# Substitutions in a minibinder against a DUF3088 domain-containing protein

The target was a bacterial DUF3088 domain-containing protein.

Target sequence: MDKLFLLKPGFNDAAVDQEGRKYYCPSCAAIEGVLYYYPQLREKLEVIYIDFPRPRKGIIELLGEERQGCPVLVIDESRDAAIAADSVKEANGRKFINTATDIMNHLATNYNVGYPHP

Starting binder sequence: SKIQEIVALIQQVIAILRGVPGMDQAFLRRSAARLRRAGRRGEIFPAEQVLERLVQAYQANRRRRGNPRDPQSIRDAREVGRLSDKAIDIIY

Structure prediction before any mutation:
């Protein structure tokens, strides 16, 4: 199955402030909205929620240490579904998509759900 | 800082795109201004949005005007890809 890594909301980021403010990833939140609109996706995707701090072990095992950003969709290459060539990248011998817009378009094309409005 | 590192990477993307035939120079100027504002305000998400729009505009331009055999076009695509990936990985 394709693996979708999303950050759990409510994290701190010391690089942004020292006041302990709680944040969420807006890009991950956009994809959560798609999962909310089309809950059948959770049956077809492996959705994996991770904590904000690095190292992000589950991502590193698939993509290596230099590609830990979220959101990220790691492509299961046993699938023959159409893949948008411009959006698909490769690391550690695996194919992935690493922007919310490109992930949402991929889900629309390959999982028959609605498209993000341009 | 994190925002300054992100801004520096995206500024390098803009610098490359200024030299790419067919890129809308007014759009690049507006993007640079938005990026500077995000940097002054410490705002990561607006910087991410600038990057996303830059990459989308670049890819659309490549589909219209790209020469896949031109060595400079290949180098630009590789470097834009490297810089944007690095910025995306830092952001979240």
């Amino acid at each position: 199955m394709d693996k979708l890594f999303l950050l759990k909301p409510g994290f701190n980021d010391a690089a942004v402030d020292q006041e302990g403010r709680k944040y969420y990833c807006p890009s991950c939140a956009a994809i959560e909205g798609v999962l909310y609109y089309y809950p059948q996706l959770r049956e077809k995707l492996e959705v994996i929620y991770i904590d904000f701090p690095r190292p992000r072990k589950g991502i590193i095992e698939l993509l290596g240490e230099e590609r830990q950003g979220c959101p990220v969709l790691v492509i299961d290459e046993s699938r023959d579904a159409a893949i948008a060539a411009d959006s698909v990248k490769e690391a550690n011998g695996r194919k992935f998509i690493n922007t919310a817009t490109d992930i949402m378009n991929h889900l629309a094309t390959n999982y028959n759900v609605g498209y993000p409005h341009p | 800082s994190k925002i300054q590192e992100i801004v520096a990477l995206i500024q390098q993307v803009i610098a490359i795109l200024r030299g790419v035939p067919g890129m809308d120079q007014a759009f690049l100027r507006r993007s640079a201004a938005r990026l500077r504002r995000a940097g002054r305000r410490g705002e990561i998400f607006p910087a991410e949005q600038v990057l996303e729009r830059l990459v989308q505009a670049y890819q659309a331009n490549r589909r219209r005007r790209g020469n896949p055999r031109d060595p400079q076009s290949i180098r630009d695509a590789r470097e834009v890809g490297r810089l944007s990936d690095k910025a995306i990985d830092i952001i979240y």

Every structure and change in binding described here was computed as a prediction, and none was measured.

## Trial 1

The K2->R/E48->D/D89->G mutant looked like a large step backward in predicted binding. In the starting design, binder K2 formed a salt bridge with target D13, and binder E48 hydrogen-bonded to target S27. Binder D89 paired with target R54 and hydrogen-bonded to the backbone of target Q68 and G69. The first two substitutions kept charge but altered reach, while glycine removed a carboxylate and may have loosened helix 4. The variant could not be placed reliably on the target, so the starting design remained the running best.

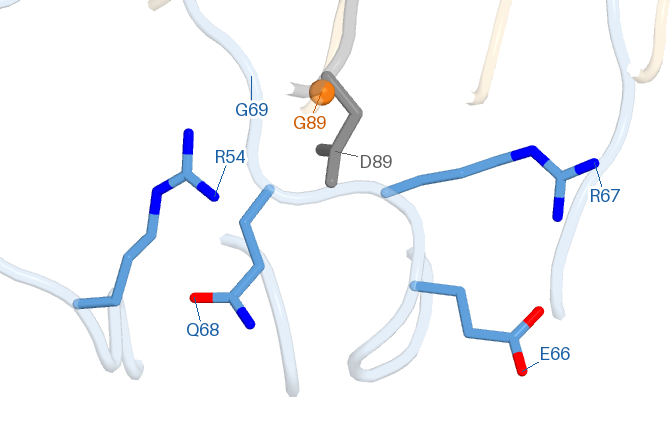
Binder D89->G near target R54, Q68 and G69, with the old side chain gray, the new one orange and target residues blue. In every panel, a dashed line is a polar contact in that particular model; only those that persist from model to model count as bonds in the text.

## Trial 2

I44->S/E52->K/D89->E yielded a binder predicted to grip the target far less firmly than the running best. Binder I44 had only grazed target V16, whereas binder E52, also on helix 3, hydrogen-bonded to target T101. Lysine cannot accept a hydrogen bond as glutamate can, and the longer acid at binder position 89 may have fitted poorly beside target R54. No dependable complex emerged to test either idea.

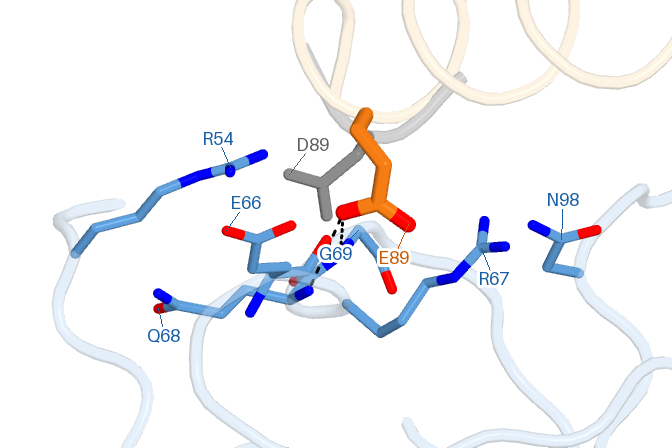
Binder D89->E beside target R54, R67, Q68 and G69.

## Trial 3

Under K2->T/E52->F/D85->A, the modelled interface became much weaker. Binder D85, on helix 4, had formed salt bridges with target R67 and K89, which alanine cannot do. The other substitutions removed the charge facing target D13 and the hydrogen-bond partner of target T101. Losing polar groups on three helices at once was a plausible cause, although the new contacts were uncertain.

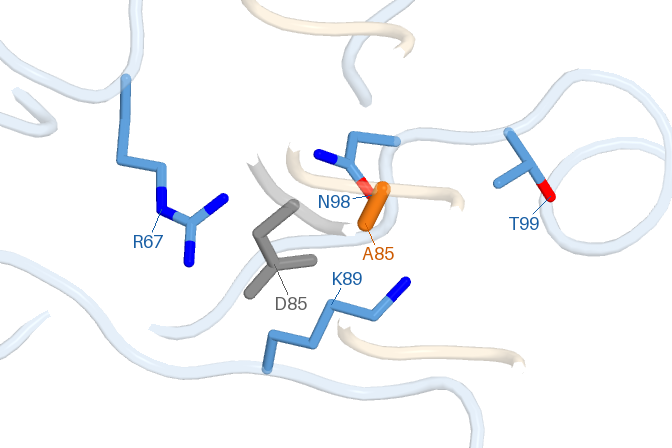
Binder D85->A with target R67, K89, N98 and T99.

## Trial 4

D85->Y/I88->N/Y92->W was flagged by the prediction as probably far looser than the running best. Binder I88 had rested against target N98, and the terminal binder Y92 against target C25 and P26. Asparagine offered less nonpolar surface, tryptophan needed more room, and tyrosine at position 85 had no charge for target R67 and K89. Without a credible bound arrangement, these effects could not be separated.

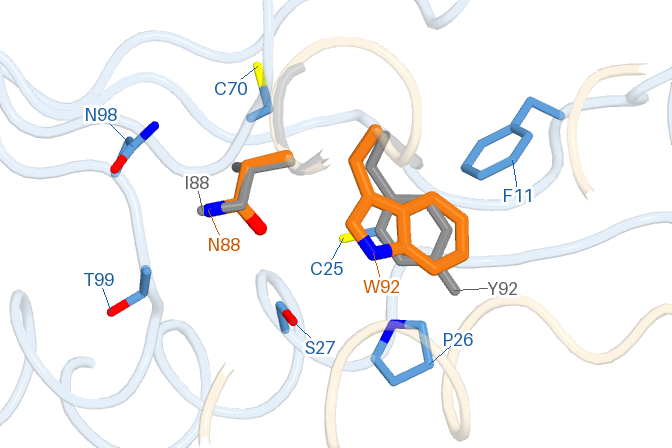
Binder Y92->W/I88->N with target C25, P26, N98 and T99.

## Trial 5

K2->L/F45->P/D85->G severely impaired predicted binding. The ring of binder F45 had lain against target P26, while binder K2 and D85 supplied salt bridges. The ring and both charges were now gone. Proline and glycine also tend to destabilize helices, so the damage may have extended to the binder's fold, though its position on the target was unresolved.

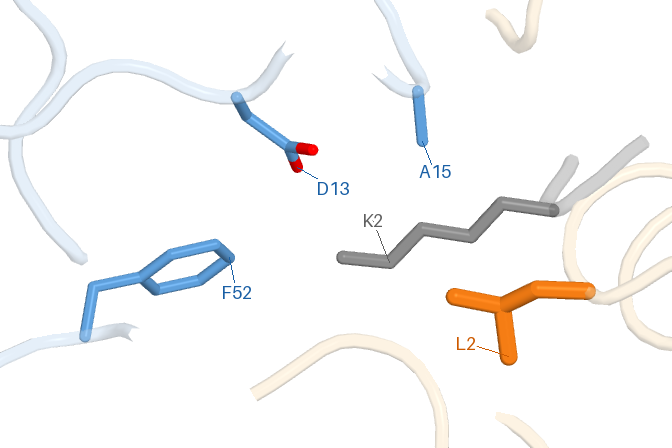
Binder K2->L near target D13, A15 and F52.

## Trial 6

Computed binding after I44->V/F45->I/R63->I was much weaker. All three substitutions lay on helix 3. Isoleucine could not replace the salt bridge from binder R63 to target D86, nor present a flat aromatic face to target P26 as binder F45 had. Those losses seemed likelier causes than trimming the marginal contact with target V16, but there was no trustworthy geometry to confirm this.

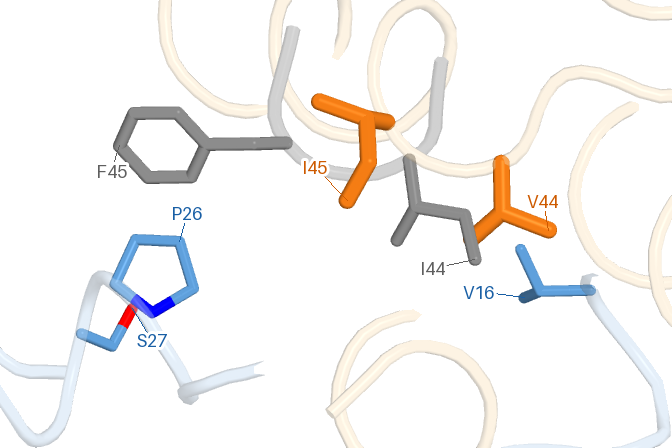
Binder F45->I/I44->V beside target V16, P26 and S27.

## Trial 7

The D85->W/D89->Y/Y92->D mutant looked like a major setback in the prediction. Two binder acids that had faced target R54, R67 and K89 became bulky aromatics, while the binder ring against target C25 and P26 became a small acid. This rearrangement of charge and bulk may have spoiled the fit of the binder's C-terminal end. No convincing binding mode was found.

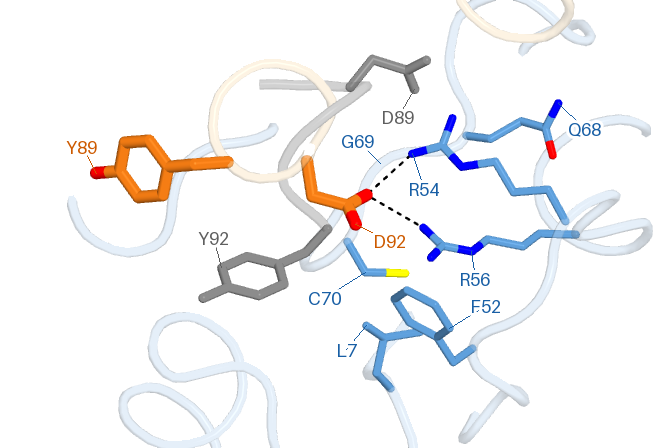
Binder Y92->D/D89->Y among target R54, R56, Q68 and G69.

## Trial 8

Q56->Y/D85->S/D89->E gave a binder expected to hold the target much less firmly than the running best. Binder Q56 had made only glancing contact with target T101. Serine at position 85 gave up the charge that paired with target R67 and K89, and glutamate lengthened the side chain facing target R54. Disturbing both acids may have cost more than adding the tyrosine, but the complex was too uncertain to tell.

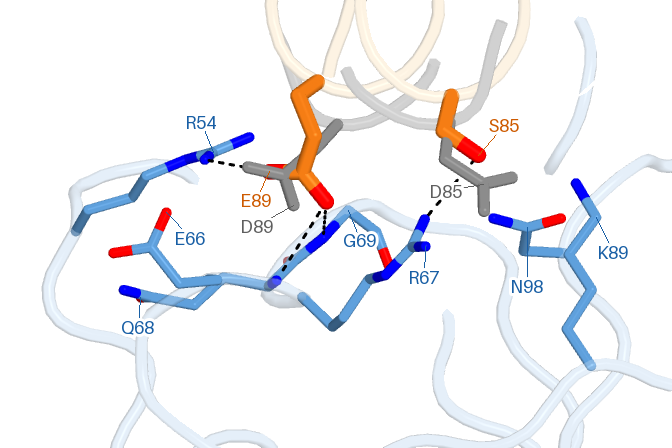
Binder D89->E/D85->S with target R54, R67 and K89.

## Trial 9

Under E52->R/I88->Y/D89->E, the predicted interface became weaker, though by less than in the preceding trials. Each side chain grew: arginine replaced the acid bonded to target T101, tyrosine replaced the isoleucine against target N98, and glutamate extended the acid paired with target R54. Crowding or the charge reversal could have contributed, although the new side chains could not be located with confidence.

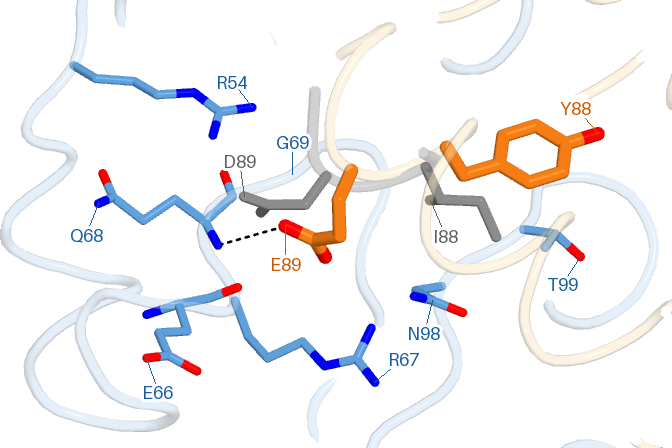
Binder D89->E/I88->Y near target R54, R67, N98 and T99.

## Trial 10

K2->N/F45->L/E52->L was computed to be far looser than the running best. Asparagine lacked the positive charge that binder K2 had offered target D13. One leucine kept position 45 nonpolar but removed the ring against target P26, and the other had no side-chain group to hydrogen-bond with target T101. These losses may have added up, and the binder found no well-defined place on the target.

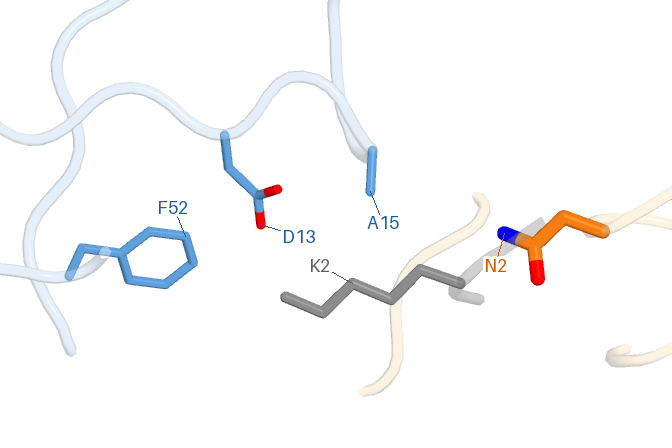
Binder K2->N, laid onto the earlier design's pose, near target D13, A15 and F52.

## Trial 11

I44->W/Q56->R/Y92->E sharply reduced modelled binding. Binder I44 and Q56 had scarcely reached target V16 and T101, respectively. Larger side chains can sometimes close such gaps, but no reliable structure showed them doing so here. Glutamate at position 92 removed the ring that lay on target C25 and P26, which may have outweighed any attraction to nearby target arginines.

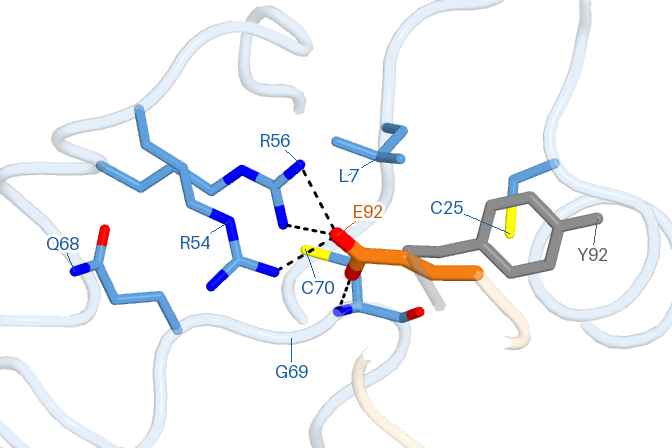
Binder Y92->E with target C25, R54 and R56.

## Trial 12

Predicted binding after E52->H/Q59->N/D89->Y was about the same. Binder H52 leaned on target T99 in place of the hydrogen bond to target T101, and binder N59 kept the contact with target D86. Binder Y89 lost the aspartate's salt bridge and side-chain hydrogen bonds, but retained its backbone bond to target R54 and settled against target E66 and Q68.

Nearby, binder D85 gained a hydrogen bond to target N98 and lost its packing against target R67, while binder I88 lost its contact with target N98. Gains and losses apparently balanced, so neither binder E52 nor D89 was indispensable. The substitutions were not carried forward.

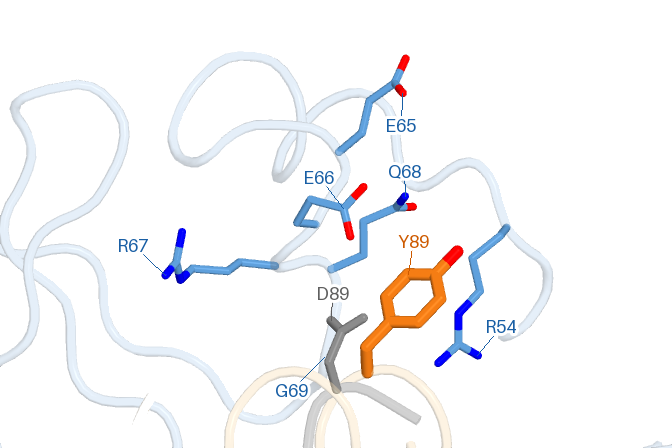
Binder D89->Y beside target R54, E66 and Q68.

## Trial 13

The G19->Q/E52->R/D89->N mutant looked like a long step backward in computed binding, with no clear docked arrangement. Binder G19, on helix 1, had no lasting target contact. Asparagine removed the charge facing target R54, yet so had tyrosine in trial 12, making that loss an incomplete explanation. Arginine near target T101 may have contributed, as it also appeared in the weaker variant of trial 9.

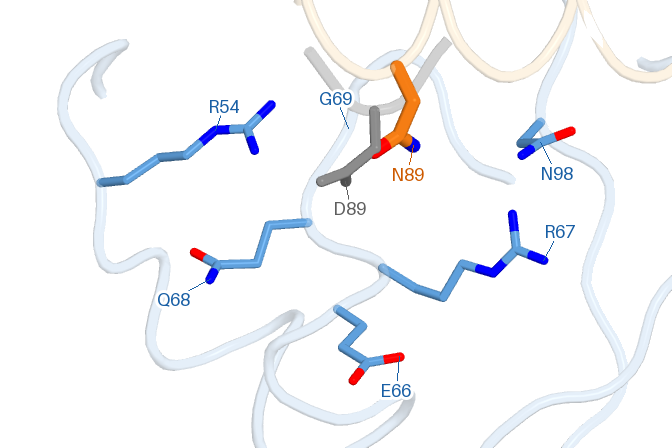
Binder D89->N near target R54, Q68 and G69.

## Trial 14

K2->W/F45->W/D85->E produced a binder predicted to grip far less firmly than the running best. Tryptophan removed the charge paired with target D13 and, at position 45, enlarged the ring facing target P26. Glutamate preserved the charge for target R67 and K89 but changed its reach. Size may therefore have mattered alongside chemical class, although the new contacts remained unknown.

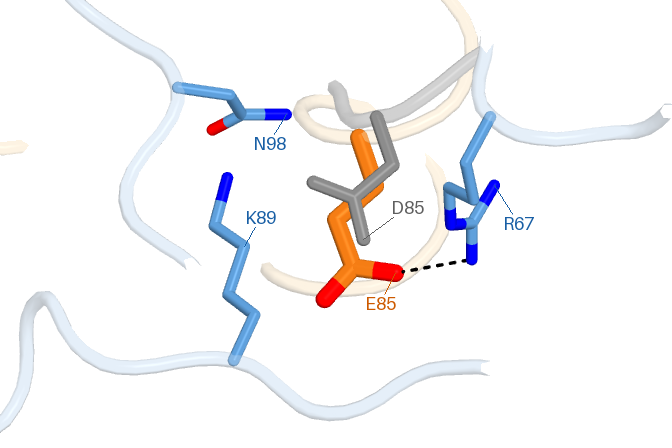
Binder D85->E with target R67, K89 and N98.

## Trial 15

Under L17->A/R36->E/I91->M, the modelled interface became much stronger. These binder positions, on helices 1, 2 and 4, made no persistent target contact before or after substitution. Binder E52 gained packing against target T101, alongside its hydrogen bond, but this hardly explained so large an improvement. Altered internal packing or surface charge may have helped present the existing interface. All three substitutions were carried forward in the new running best.

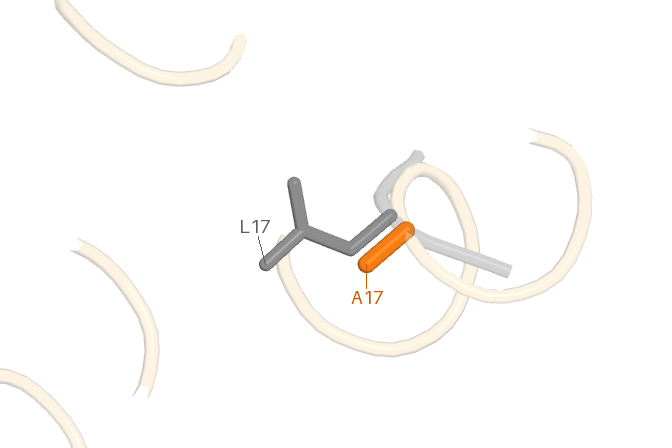
Binder L17->A, with no target residue close enough to be drawn.

## Trial 16

E52->L/R63->K/Y92->D was flagged in the prediction as probably much looser than the new running best. Leucine could not keep the side-chain hydrogen bond to target T101, and lysine offered target D86 a shorter positive side chain. Aspartate removed the ring against target C25 and P26, echoing trials 7 and 11 and suggesting that an acid suited position 92 poorly. The variant had no dependable placement and was dropped.

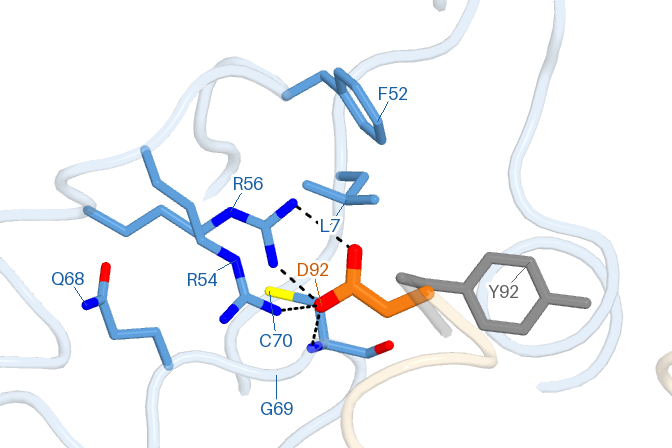
Binder Y92->D among target R54, R56, G69 and C70.

## Trial 17

Q59->N/I88->F/I90->R improved predicted binding. Binder N59 rested against target D86, which Q59 had only brushed in the running best. Binder F88 packed against target T99, where I88 had touched both target N98 and T99. Binder position 90 traded a faint contact with target R54 for one with target A15, and binder E52 shifted its packing from target T101 to T99 while keeping its hydrogen bond.

A better fit around target T99 may have helped, but no substitution was tested alone, and Q59->N had also appeared in the neutral trial 12. All three were kept.

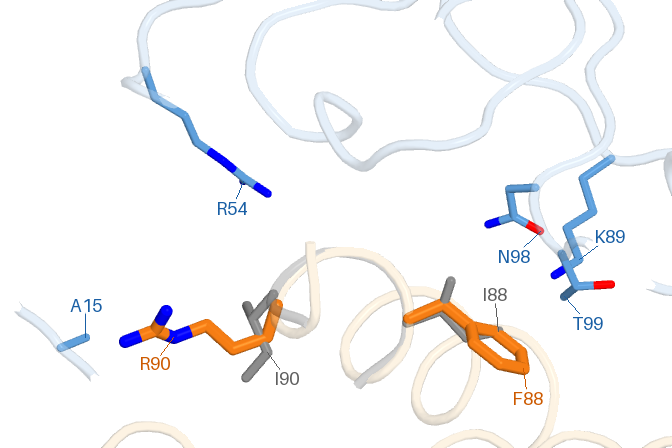
Binder I88->F/I90->R with target A15, R54, N98 and T99.

## What this target wants from a binder

The best design overall came from trial 17. It carried L17->A/R36->E/Q59->N/I88->F/I90->R/I91->M, had a confidently modelled interface and was predicted to bind far better than the start.

Final binder sequence: SKIQEIVALIQQVIAIARGVPGMDQAFLRRSAARLERAGRRGEIFPAEQVLERLVQAYNANRRRRGNPRDPQSIRDAREVGRLSDKAFDRMY

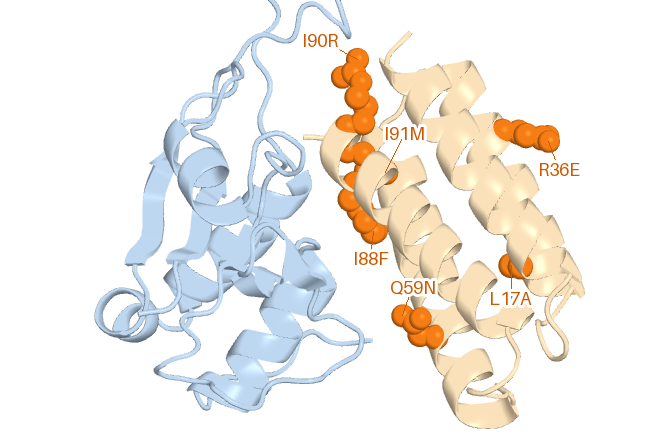
The whole final complex, with the target pale blue, the binder pale orange and side chains that differ from the start as orange spheres.

The predictions favored complementary charges: binder D85 against target R67 and K89, binder D89 against target R54, binder K2 against target D13, and binder R63 against target D86. Binder E48 and E52 added hydrogen-bond acceptors for target S27 and T101. For packing, the best design used aromatic rings, with binder F45 on target P26, binder Y92 on target C25 and P26, and binder F88 on target T99, together with the small amide of binder N59 against target D86.

The predictions disfavored replacing several of the original charged or aromatic contacts together. Every variant that altered binder K2, F45, E48, R63, D85 or Y92 fared much worse, even with a conservative replacement, although always in combination with other substitutions. Variants with lysine or arginine at binder position 52, or glutamate at 89, also lost ground, whereas one with histidine and tyrosine there held level. The predicted gains came from keeping the salt bridges and existing rings while changing positions away from the interface or those making only packing or glancing contacts.